# Designing a minibinder against SsrA-binding protein

The target was bacterial SsrA-binding protein.

Target sequence: MRSSPSTPARPQAHPRHQGCHPVRKILLRNRTVHHNYDIIKSYEAGLVLKGWEVKSLRQGQGAVKDSFAKENQGTLMIENLYIPPYKNAPKSGEGQSRRPRNILLHAKEINKLKNAASNPGTTIAVIQIYLTPKGKIKAEIGIASGKTKHDKREALKKKDWQRQKQRLLKKDVRF

Starting binder: GEEEEEEEEELEELLREFLADMAQFLPIFARLIGDLPKEDPESVLEELANVWDQFDDFMEDNYEELLELLKKRRRRRRQ

The two are predicted to dock like this:
């Protein structure tokens, strides 16, 4: 019995091979999102970035931890993403370190995110920003559900069960 | 018959989705064109190149799906 539905992003994209792990380089990682949320499903999305922002990200600058995604009228924007100007960056970037940036996804994916986010306790999170093997900057955008709904069960289990052997039922959905 | 009607509805849906995907880019390109005289041209051109790369990815994704449907329709018409 498989422990997870496992095939979230069915590799139906067009990978040239079943090369199962394209080499990507993480530029920014949201270190707290998995702590606070369960990620139900995620998508690879494009970002509309100015040239100086691309250079700053490639130099390892920026922070994604306070960012979130918001849908408005069919458009998805990443809010509060921090990208500071690099040394000697154009002056036009001053004051724009946290500007909103467009997120590019297929329209049906945006609709899925919008619909999922309408559920209470669910939001659209920015999980990480990375460099693809082709050299493009993309973001992992996910449906995030707050863990407070599970905390009662997990609190019940975690302390007592850590002392106990294992909790078979918990790991198996159940039967 | 019923099968042809379902295929037409499916094609119509895919075309609608394709157009919706492409329509995301229209306001972005329009803004970039409007920015050219107001902003540093190198910066605008760099942003345009970045956006174009993503547009090209979307075209590649949608094009193959549409091409398969068009090949299917062409094959049926010949027969």
């Amino acid at each position: 019995m498989r422990s997870s539905p496992s095939t979230p992003a069915r590799p139906q994209a067009h990978p040239r091979h079943q090369g199962c792990h394209p080499v990507r380089k993480i530029l920014l990682r949201n270190r707290t999102v998995h702590h606070n949320y369960d990620i139900i499903k995620s998508y690879e999305a494009g970002l509309v970035l100015k040239g100086w922002e691309v250079k700053s990200l490639r130099q390892g600058q920026g922070a994604v931890k306070d960012s979130f995604a918001k849908e408005n009228q069919g458009t998805l924007m990443i809010e509060n993403l921090y990208i500071p100007p690099y040394k000697n960056a154009p002056k036009s970037g001053e004051g724009q370190s946290r500007r909103p940036r467009n997120i590019l996804l297929h329209a049906k994916e945006i609709n899925k995110l919008k619909n999922a986010a309408s559920n209470p306790g669910t939001t659209i999170a920015v999980i990480q920003i990375y460099l693809t093997p082709k050299g493009k900057i993309k973001a992992e955008i996910g449906i995030a559900s707050g863990k407070t709904k599970h905390d009662k069960r997990e609190a019940l289990k975690k302390k007592d069960w850590q002392r106990q052997k294992q909790r078979l039922l918990k790991k198996d959905v159940r039967f | 018959g019923e099968e042809e009607e379902e295929e037409e509805e499916e094609l119509e849906e895919l075309l609608r989705e394709f157009l919706a995907d492409m329509a995301q880019f229209l306001p972005i390109f329009a803004r970039l064109i409007g920015d050219l005289p107001k902003e540093d041209p190198e910066s605008v051109l760099e942003e345009l190149a970045n956006v174009w790369d993503q547009f090209d990815d979307f075209m590649e994704d949608n094009y193959e799906e549409l091409l398969e449907l068009l090949k299917k329709r062409r094959r049926r018409r010949r027969q």

Every structure and binding effect here was computed, so each is a presumably reasonable guess rather than a measurement.

## The target's H106 and T75 region

In our computational screen, the binder substitutions F58V and E60D were predicted to leave binding about unchanged. On the binder's second helix, F58 had rested against the target's L104, L105 and H106. The smaller valine reached only H106, and the pose shifted, bringing new polar contacts that may have compensated. Position 60 made no lasting contact either way. The starting design remained the baseline.

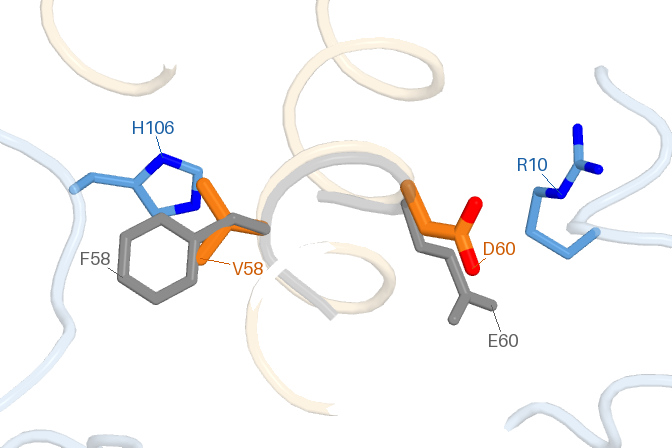
F58V and E60D near target R10 and H106, with the old binder laid onto the new pose, old side chains gray, new ones orange and target residues blue. Throughout, dashed lines are the polar contacts of just the one model drawn; the text goes by what most predictions agree on, which may be fewer bonds.

P27R and I28V, on the first helix, were predicted to improve binding greatly. Proline had made no stable contact, whereas arginine lay against the target's G74 and T75. Position 28 gave up target V48, kept N102 and gained T75 and L104. Removing a proline may also have steadied the helix, though neither substitution could be credited alone. This variant became the baseline.

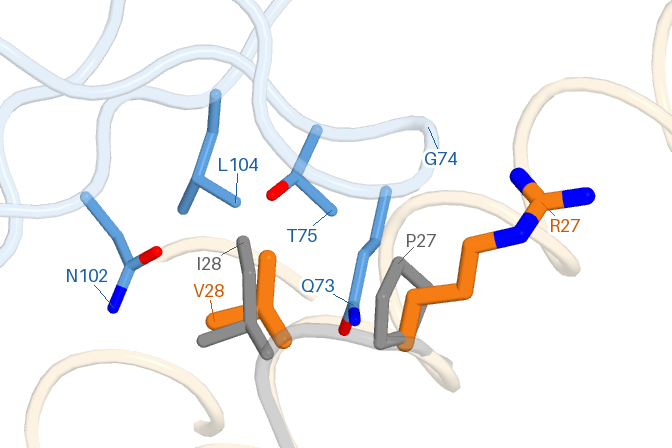
P27R and I28V beside target G74, T75, N102 and L104, with the old binder laid onto the new pose.

Introduced into that baseline, R31V and N62D produced a predicted loss in binding. The binder's R31 had hydrogen-bonded to target T75 and N102 and leaned on M77, contacts the short, nonpolar valine could not keep. Binder N62 had hydrogen-bonded to target H106, which aspartate only grazed. The pose shifted, and either loss could have mattered. Both substitutions were dropped.

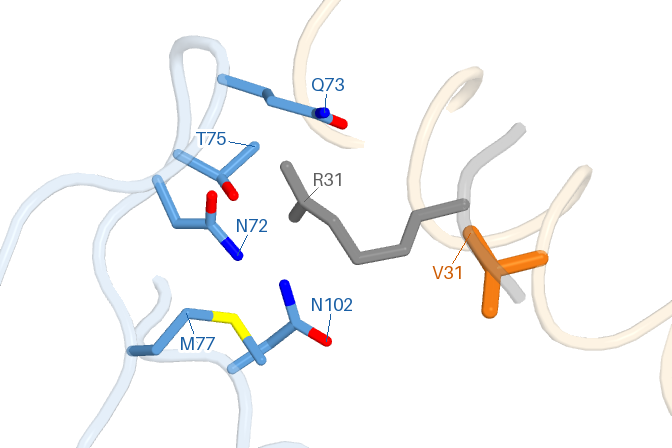
R31V beside target T75, M77 and N102.

## The target's V48 and neighbouring strands

With N50S and V51A on its second helix, the binder was predicted to bind better. Serine kept asparagine's hydrogen bond to the backbone of target L49, and alanine still touched target V48. Nearby, binder Q54 left L104 but gained packing on L47 and a hydrogen bond to the backbone of I137. The smaller pair perhaps let the helix settle differently against the target. This became the baseline.

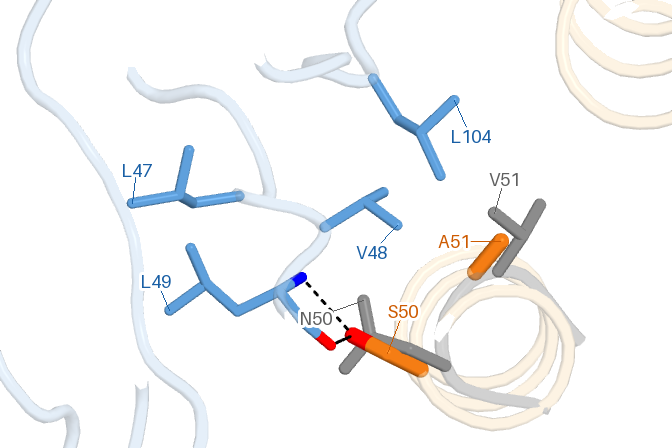
N50S and V51A beside target V48 and L49.

The predicted effect of R31S and L32E was unfavorable. Serine hardly reached target N102, giving up the arginine's hydrogen bonds and its contact with M77. Glutamate made its own hydrogen bond to N102, which leucine had only skimmed, but that apparently did not compensate. The pair was discarded. Both replacements of R31 had now accompanied weaker predicted binding, suggesting that its long polar reach mattered.

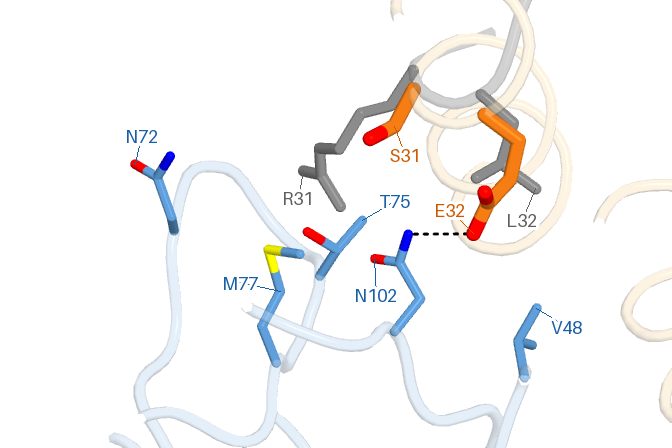
R31S and L32E near target T75, M77 and N102.

Q54H and E65D were predicted to make little difference, and the baseline stood. Like glutamine, histidine lay against target G46 and hydrogen-bonded to the backbones of L47 and I137. It traded packing on L47 for L104 and lost the bond to K138. Keeping the backbone bonds may have been enough. Binder position 65 stayed out of contact.

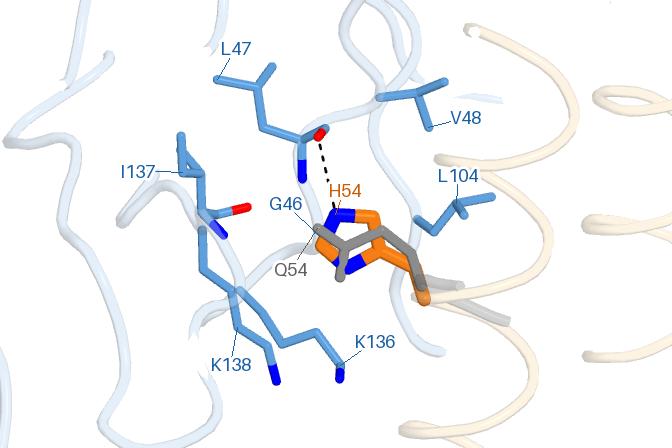
Q54H among target G46, L47, L104, I137 and K138.

## The polar rim

A20G and E46N left predicted binding much as it was, and were not kept. Binder position 20 only brushed target A107, whether as alanine or glycine. Asparagine at 46 lost the glutamate's hydrogen bond to the backbone of target G51, which suggested that this bond was dispensable.

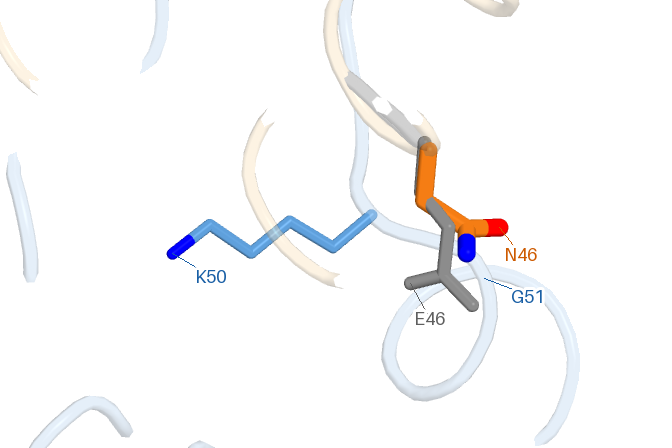
E46N beside target K50 and G51.

Introduced together, E39Q and D57N produced no net change in predicted binding. In the binder's loop, position 39 exchanged a salt bridge with target K50 for a hydrogen bond. Position 57 lost its salt bridges to target K134 and K138, but still lay against K136 and hydrogen-bonded to K138. Neutral amides seemed adequate partners for these lysines. The baseline was retained.

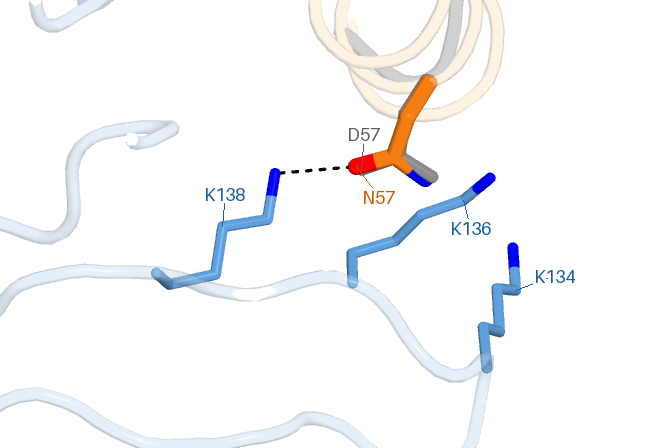
D57N beside target K134, K136 and K138.

With E17D and E65D, the binder was expected to bind about as well as before. On the first helix, the shorter aspartate preserved the salt bridge to target K108 and also packed against it, while position 65 again had no regular partner. Neither substitution was carried forward.

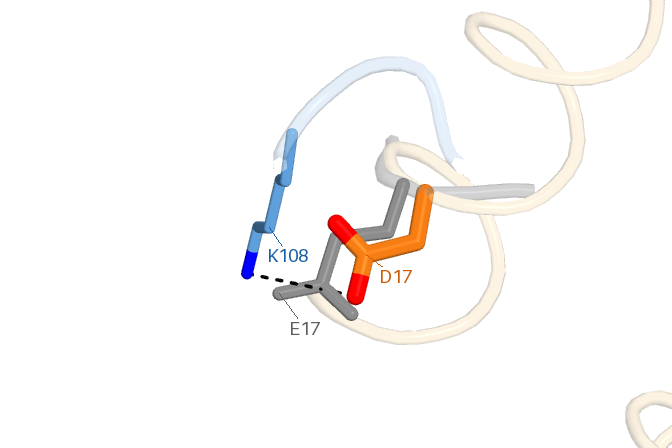
E17D beside target K108.

## The target's V48, K50, K108 and L104

The computed effect of E39D and A51L was essentially null, so the baseline stayed. Aspartate, shorter than glutamate, scarcely reached target K50. Leucine sat against target V48 as alanine had, although the first helix lost some packing on H106, T75 and L104. Position 51 apparently had room for a larger side chain, so the earlier predicted gain could not simply be attributed to its being small.

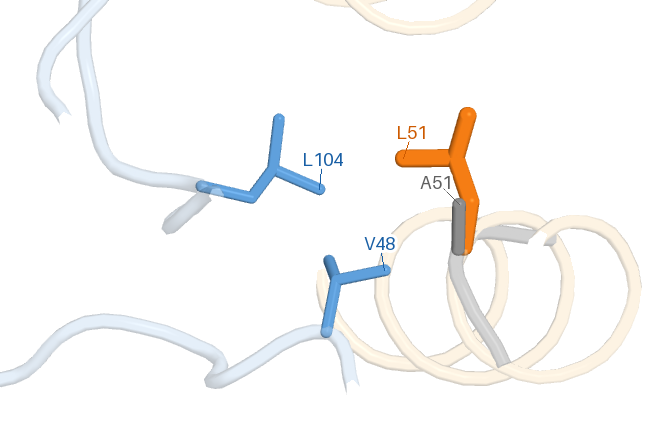
A51L near target V48 and L104.

E17F and E60D were predicted to leave binding roughly level. Phenylalanine gave up the salt bridge to target K108 and made only glancing contact. Aspartate at 60 lost the bridge that glutamate had by then formed with target K134. Such exposed ion pairs may add little, since water competes for both partners. The variant was set aside.

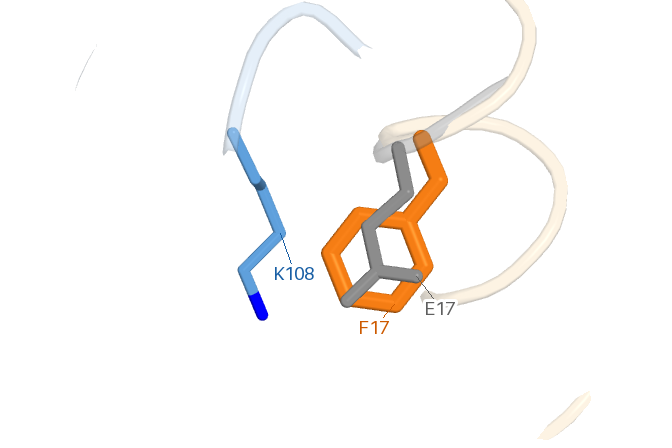
E17F beside target K108.

F25L and L66I made no real difference to modelled binding, and were not adopted. The binder's F25 had rested on target L104, which the smaller leucine hardly touched. Binder V28 also lost L104, but Q24 and F58 picked it up, perhaps making good the loss. Position 66 had no consistent contact in either form.

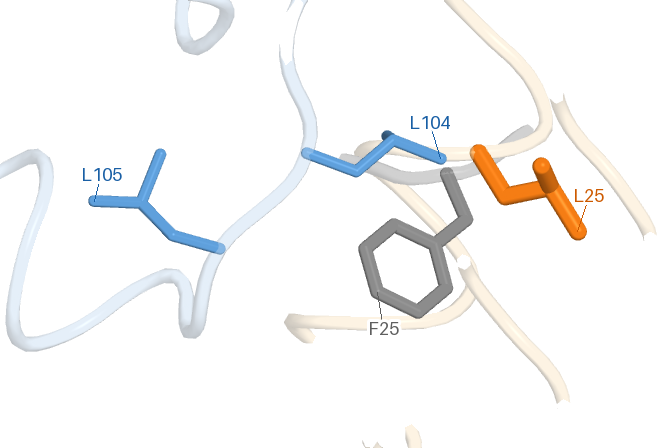
F25L beside target L104 and L105.

Introduced into the baseline, L14F and E47S produced a large predicted loss in binding. Neither residue at binder position 14 engaged the target. Binder E47, however, had lain across target V48 and K50 and formed a salt bridge with R99. Serine kept none of this, instead hydrogen-bonding to the backbone of target G51. The pose shifted, and the binder's S43, S50 and A51 lost their holds on the same target loop. The glutamate had likely anchored this region, although an indirect effect of L14F could not be excluded. The baseline stood.

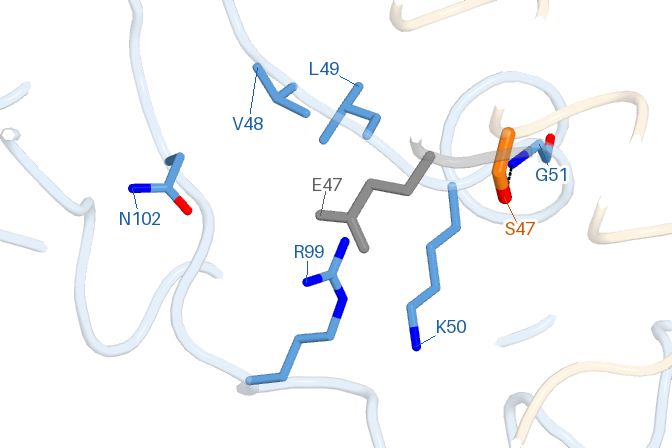
E47S near target V48, K50, G51 and R99.

With F58I and E68D, the binder was expected to bind better. In this baseline, F58 touched target L105 and H106, and isoleucine added L104. Binder Q24 and Q54 also gained L104 while F25 lost it, and D53 made a backbone hydrogen bond to target K136. Position 68 remained out of contact, making 58 the likelier contributor. Isoleucine may have suited this surface better than the bulky ring or the shorter valine, though valine had been tried in a different background. This became the baseline.

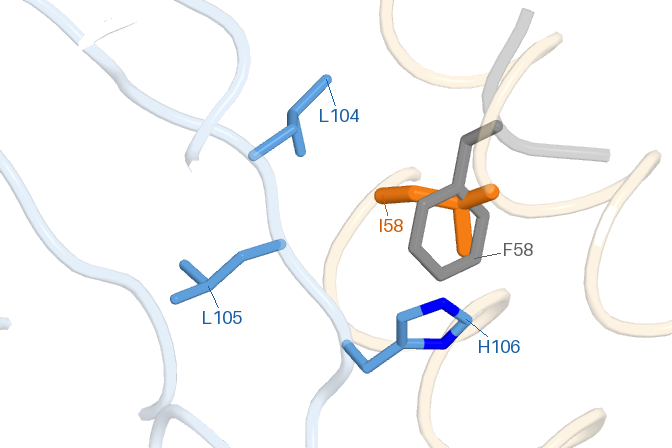
F58I against target L104, L105 and H106.

The predicted effect of S43D and K72W was negligible. Binder position 43 swapped its hydrogen bond to target K50 for packing on that lysine and a hydrogen bond to S92, seemingly an even trade. Position 72 made no lasting contact as lysine or tryptophan. The baseline was kept.

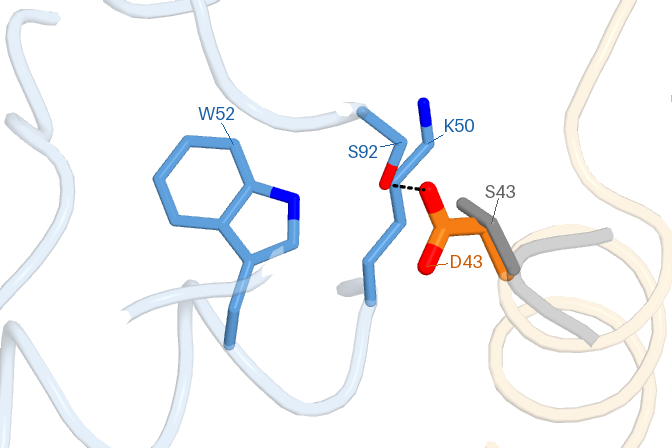
S43D near target K50 and S92.

## What the target wanted

The best design carried P27R, I28V, N50S, V51A, F58I and E68D. It was predicted to bind far better than the start, with a confidently modelled interface.

Final binder: GEEEEEEEEELEELLREFLADMAQFLRVFARLIGDLPKEDPESVLEELASAWDQFDDIMEDNYEELLDLLKKRRRRRRQ

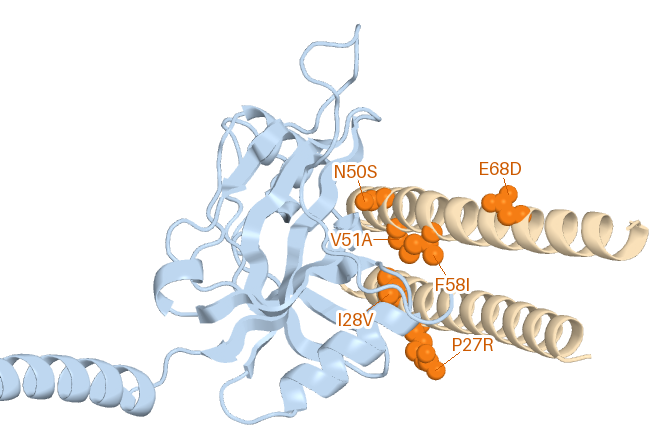
The final complex, with the target pale blue, the binder pale orange and side chains that differ from the start as orange spheres.

The predictions favored branched nonpolar side chains against the target's L104 region, with valine at binder position 28 and isoleucine at 58. They favored arginines at 27 and 31 beside target T75, and a long acidic side chain at 47, spanning target V48 and K50 and pairing with R99.

Hydrogen bonds to the target's backbone persisted from binder D21, Q24, S50 and Q54, with histidine an acceptable alternative at 54. Binder position 51 accepted either alanine or leucine against target V48. Charges at binder positions 17, 39, 57 and 60, facing target lysines, appeared negotiable.

Because substitutions came in pairs, these assignments remained inferences. The predictions argued most clearly against shortening binder R31 or E47, and also gave reason to avoid returning proline to position 27.